The target is a protein containing the gp18 plug domain from the baseplate of cyanophage Pam3. Its binding site spans a set of beta strands and nearby loops, where tyrosines and methionines lie among charged residues.

Target sequence: MEYYEISVPDRNDSVMRVNLDGTYYYLRVTWNAYGEFWMLSIYDADMQMKIGMAKLVPGAIWNFYYLNSNGPPGILGVQTDKERIGRQDFVDAVAHLYYLPAEQMGVQ

Starting minibinder, 83 residues: MRKFKPKDSSNKELDDNSKSLLKYIHKNSKDENVIIIQDGNYIYFEIDGDYYYYDKEEKKIYDVDGEPVAYIDKDGEVVLIDN

This is the structural model for those sequences.
Amino acid sequence: MEYYEISVPDRNDSVMRVNLDGTYYYLRVTWNAYGEFWMLSIYDADMQMKIGMAKLVPGAIWNFYYLNSNGPPGILGVQTDKERIGRQDFVDAVAHLYYLPAEQMGVQ
Amino acid sequence: MRKFKPKDSSNKELDDNSKSLLKYIHKNSKDENVIIIQDGNYIYFEIDGDYYYYDKEEKKIYDVDGEPVAYIDKDGEVVLIDN
């Protein structure tokens, strides 16, 4: 199964423009220091929010197609063997933010 | 027993001017992948190899030398500053 890894900067608050299934999105990845977790927001190119301030957890999978969503048609998630995603886990390659394109989900 | 109050750096939704800046970067950057860094009152960004920062309180964009080069007006438009 082919997927794309999205690089998360070693910063508390960053925005990445990425192309997901042919459409540009802005992913905002933020560290909540009080709760000690990462959050994700997704915006389209017109800066309309598609997902707002969702907590990133291991194995989280967002299938925006089934959410009747205005977001990307594939699945976004975090892969790690840890129970929590630590502040350094993306930059240390212990956790991976990934996107599974819609074509990989199959019609089966 | 001493406690630091952690900075509240990432609980806030992007404000309208920050969204306007991102739209401007989207329209004016040729790079396929763009990384923008938020750090408190500032947004750091690049357009085609040139680096800038935006001050959210002043609503002004500065170059690396600290010279104001643009501002975001009340309608959310990025306006270049002429000398």

The binder meets this site with a loop, its first helix and its first strand, which pairs backbone to backbone with target Asp13, Val15 and Arg17. Each round mutates the working design, meaning the best so far, and is judged against it. All structures and binding effects here are computed, not measured, and may be mistaken.

## Round 1: S10T+I37M

S10T+I37M ranks lower. Binder loop residue Ser10 has no lasting contact, while Ile37, on the strand, rests against target Pro9 and Arg11. Flexible methionine may fill that spot less well than branched isoleucine, but the variant cannot be placed reliably, so this remains an inference.

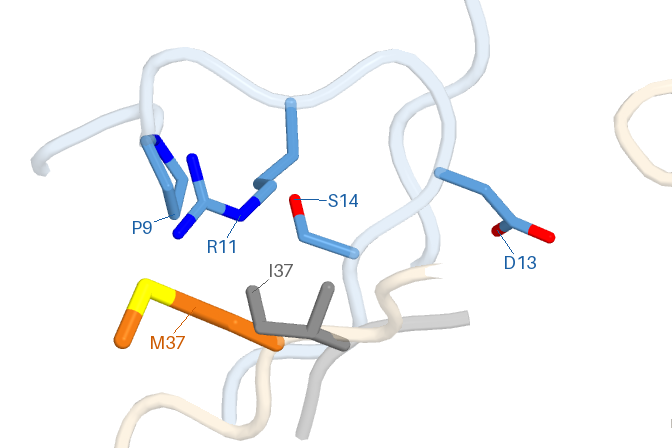
I37M near target Pro9 and Arg11, with the old side chain gray, the new one orange and target residues blue. Only one of the repeated predictions is pictured each time, with dashes for its possible hydrogen bonds; some don't hold up in repeat predictions, and the text doesn't count them.

## Round 2: L14F+H26E

L14F+H26E is predicted to be damaging. Originally, binder loop residue Leu14 touches target Arg28 and Tyr43, while helix residue His26 hydrogen-bonds to target Arg17 and nestles against Tyr24, Tyr26 and Ala45. Trading its ring for a carboxylate may suit those tyrosines poorly, although no dependable complex emerges to show it.

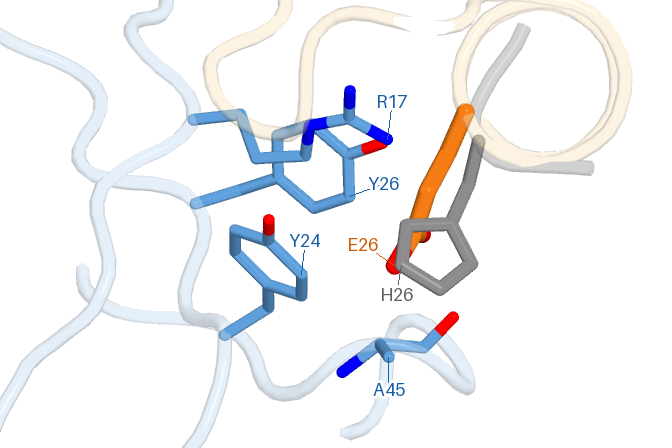
H26E laid onto the earlier design's pose, with target Arg17, Tyr24, Tyr26 and Ala45.

## Round 3: L22E+E32N

The modelled interface deteriorates with L22E+E32N. On the binder's helix, Leu22 leans on target Met47 and makes a backbone hydrogen bond with Tyr26, whereas the binder's Glu32 only grazes the site. The new contacts are uncertain, but a charge beside oily methionine is a plausible cost.

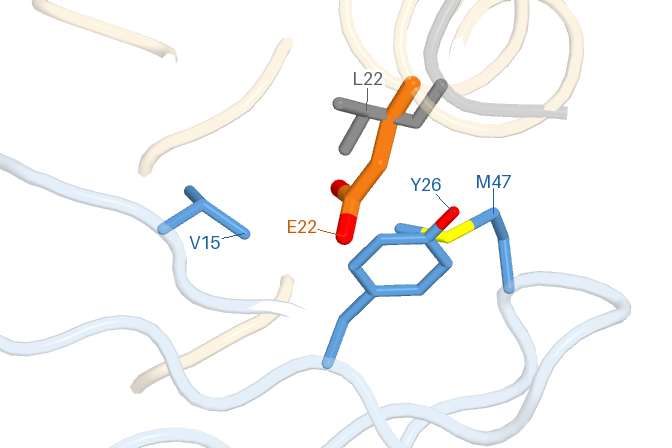
L22E overlaid on the earlier design's pose, with target Val15, Tyr26 and Met47.

## Round 4: L22W+H26Q

L22W+H26Q is computed to be unfavorable, and leaves the binder's position unresolved. Tryptophan may crowd the space beside target Met47, while glutamine keeps hydrogen-bonding ability but offers the target's tyrosines no ring. Either helix mutation could be responsible.

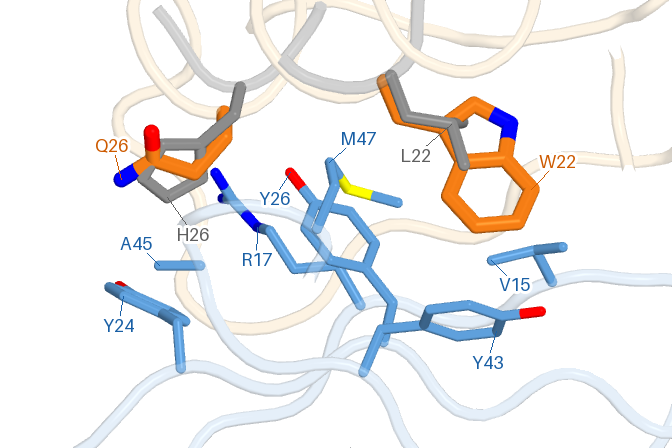
L22W and H26Q among target Arg17, Tyr24, Tyr26 and Met47.

## Round 5: K19N+V34A

With K19N+V34A, the design ranks lower. Binder Lys19, on the helix, lies against target Met47, and binder Val34, on the strand, against target Arg17. Both replacements are shorter and presumably offer less packing surface, though the variant has no trustworthy placement.

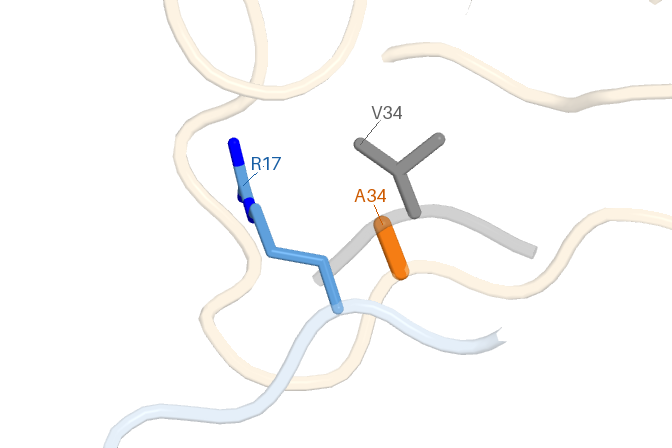
V34A beside target Arg17.

## Round 6: E13P+E32Y

The loop mutations E13P+E32Y are predicted to be damaging. Binder Glu13 hydrogen-bonds to target Tyr43 and also touches Met49, while position 32 is peripheral. Proline cannot make a side-chain hydrogen bond and restricts the backbone, which might explain why no clear binding arrangement appears.

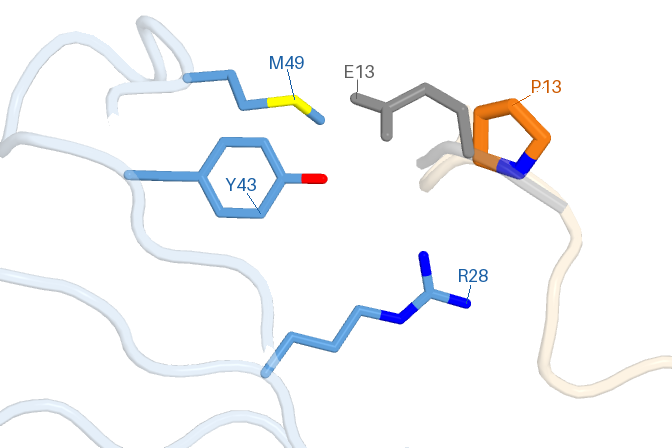
E13P with target Arg28, Tyr43 and Met49.

## Round 7: D8S+K19S

D8S+K19S is predicted to be tolerated, ranking about level, and is not kept. Binder loop position 8 has no regular partner before or after, and Ser19 still reaches target Met47. That contact apparently needs neither lysine's length nor its charge.

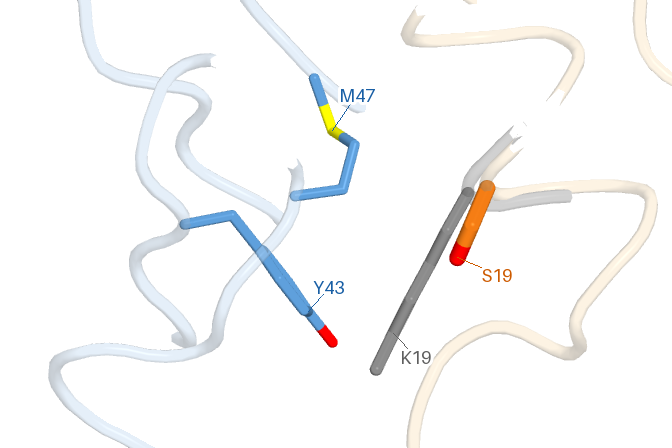
K19S near target Tyr43 and Met47.

## Round 8: S9H+L14W

S9H+L14W ranks about the same. Unlike the serine it replaces, binder His9 engages target Asn32 through hydrogen bonding and packing. Binder Trp14 retains the contact with target Arg28 but exchanges Tyr43 for Val15. The loop seems to have room for rings, yet the new contacts bring no net gain, and the working design stays unchanged.

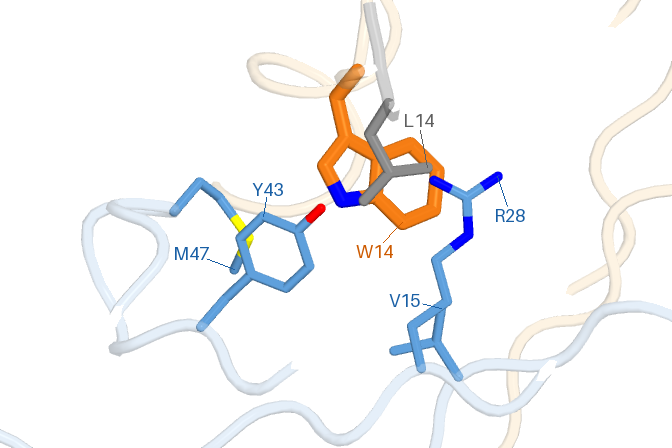
L14W with target Val15, Arg28 and Tyr43.

## Round 9: D8L+I37N

D8L+I37N is computed to be unfavorable, with no credible docking. Asparagine puts a polar amide where binder Ile37 meets target Pro9 and Arg11. Together with round 1, this suggests a preference for isoleucine, though both rounds also alter the loop.

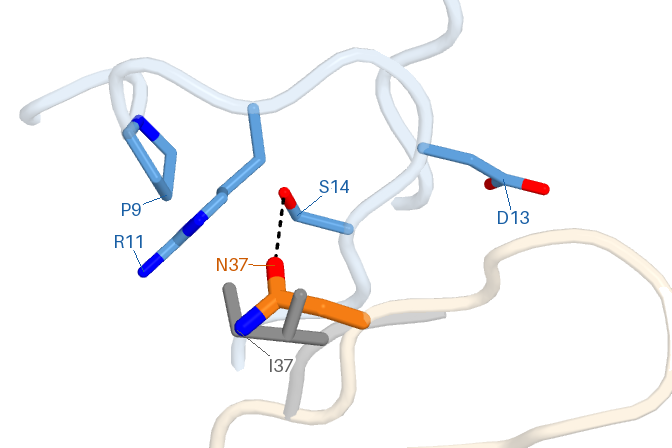
I37N beside target Pro9 and Arg11.

## Round 10: S10E+N11E

S10E+N11E leaves the ranking essentially unchanged and is not carried forward. Binder Glu10 now brushes target Tyr34. Binder Glu11 settles on target Thr30, replacing faint contacts with Asn32, Met39 and Met53, and binder His26 gains a backbone hydrogen bond with target Tyr26. Negative charge appears acceptable in this loop.

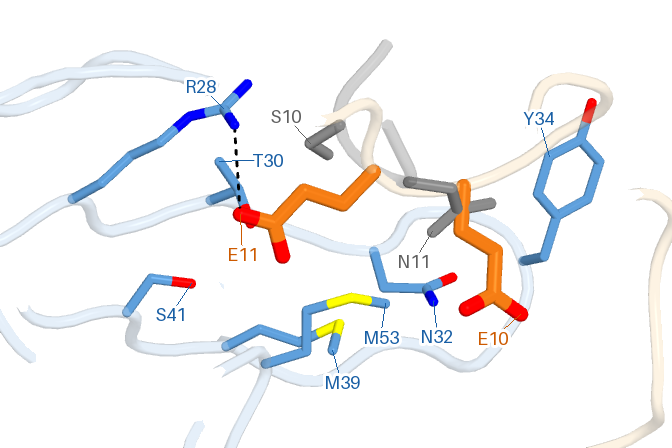
S10E and N11E near target Thr30, Asn32 and Tyr34.

## Round 11: K5H+E13F

Under K5H+E13F, the modelled interface deteriorates. Binder Lys5 has no persistent contact, whereas replacing Glu13 removes the carboxylate that bonds to target Tyr43. The variant's geometry is uncertain, but the parallel with round 6 hints that this polar group matters.

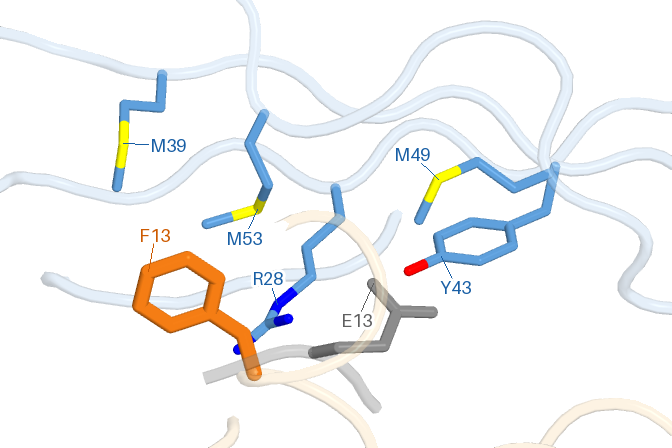
E13F superimposed on the earlier design's pose, with target Arg28, Tyr43 and Met49.

## Round 12: V34A+Q38Y

V34A+Q38Y ranks lower. On the binder's strand, Gln38 holds target Asp13 through backbone and side-chain hydrogen bonds. Tyrosine may be too bulky there, or alanine too small beside target Arg17. No reliable complex is available to distinguish these ideas.

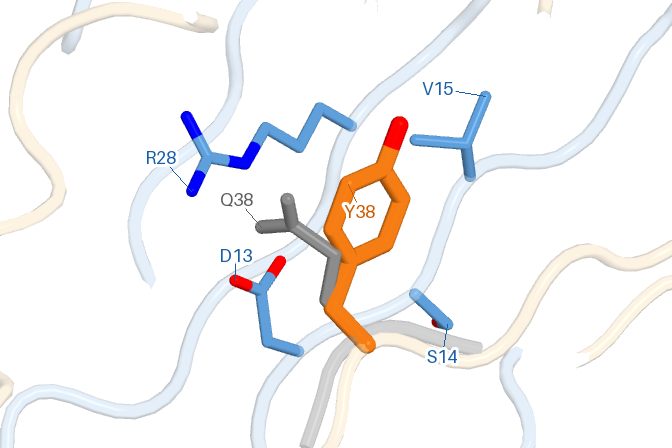
Q38Y with target Asp13, Val15 and Arg28.

## Round 13: K12E+I35V

K12E+I35V is predicted to be advantageous and becomes the working design. In the binder's loop, Glu12 preserves the backbone hydrogen bond with target Arg28. On its strand, Val35 skims target Pro9, Val15 and Met16 just as isoleucine does, while binder Ile37 loses contact with Pro9. These contacts do not explain the gain. Swapping positive charge for negative near arginine could help, but neither mutation is tested alone.

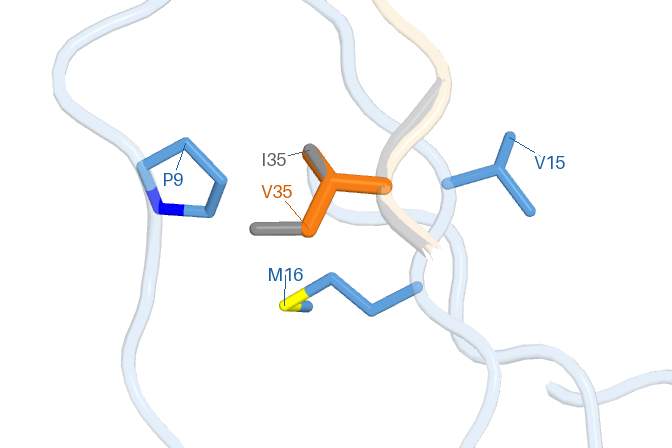
I35V near target Pro9, Val15 and Met16.

## Round 14: D31E+V34T

Against the new working design, D31E+V34T ranks lower. Both binder positions keep their backbone hydrogen bonds with target Arg17, but Thr34 no longer packs against it. Elsewhere, binder Val35 and Ile36 pick up target Pro9 and Tyr26 respectively, and binder Leu22 trades contact with target Val15 for a backbone bond with Tyr26. Looser packing around Arg17 may contribute.

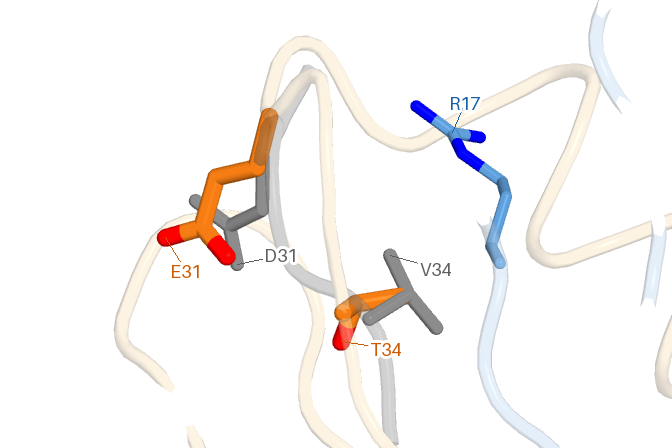
D31E and V34T around target Arg17.

## Round 15: S10W+S29G

S10W+S29G is computed to be unfavorable. In the working design, binder Ser10 hydrogen-bonds to target Asn32, and binder Ser29 has a backbone bond with target Arg17. Tryptophan's bulk or glycine's flexibility could unsettle these loops, but the new contacts cannot be assigned.

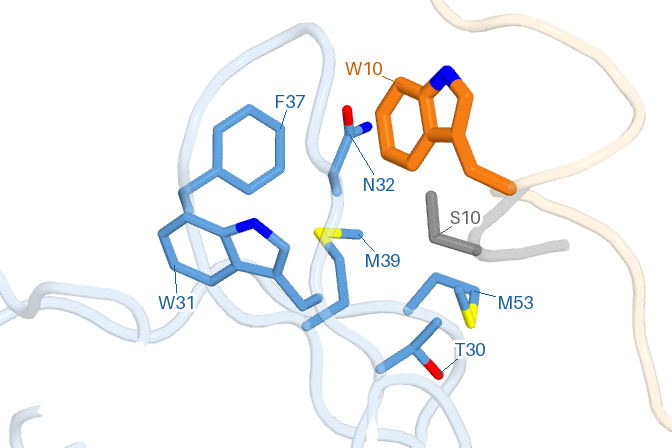
S10W with target Thr30, Trp31 and Asn32.

## Round 16: V34T+Q38L

The modelled interface improves greatly with V34T+Q38L, and both mutations are kept. Binder Leu38 gives up glutamine's side-chain hydrogen bond to target Asp13, retains the backbone pairing and packing, and now reaches target Arg28. Binder Thr34 both pairs with and packs against target Arg17. Meanwhile, binder Val35 gains target Pro9, and binder Leu22 loses target Val15.

Leucine plausibly suits the hydrocarbon stem of Arg28. Since V34T also appears in the lower-ranking round 14, Q38L is a tempting explanation, but the partner mutations differ and its effect is never isolated.

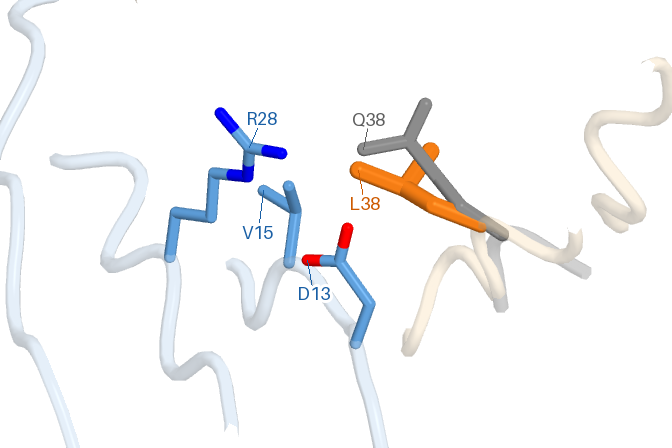
Q38L with target Asp13, Val15 and Arg28.

## The resulting design

The best design carries K12E+V34T+I35V+Q38L and ranks far higher than the start.

Final sequence: MRKFKPKDSSNEELDDNSKSLLKYIHKNSKDENTVIILDGNYIYFEIDGDYYYYDKEEKKIYDVDGEPVAYIDKDGEVVLIDN

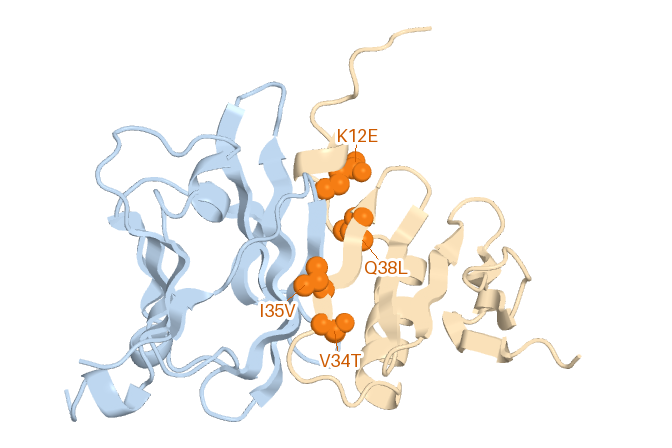
The whole final complex, with the target pale blue, the binder pale orange and side chains that differ from the start as orange spheres.

The predictions favor a binder strand whose positions 34, 36 and 38 pair with target Arg17, Val15 and Asp13. The best combination has a small branched residue at 34, isoleucines at 36 and 37, and leucine at 38 reaching target Arg28. On the helix, they favor Leu22 against target Met47 and His26 against target Tyr24 and Tyr26. In the loop, they favor glutamates at 12 and 13, near target Arg28 and Tyr43, followed by a hydrophobic residue at 14.

Binder positions 8 to 11 and 19 accept some variation. The changes to avoid are alanine at 34, tyrosine at 38, nonpolar replacements for Glu13, charge or bulk at 22, and the loss of His26 or Ile37. Because every mutation comes with a partner, these preferences remain inferences from the modelled pairs.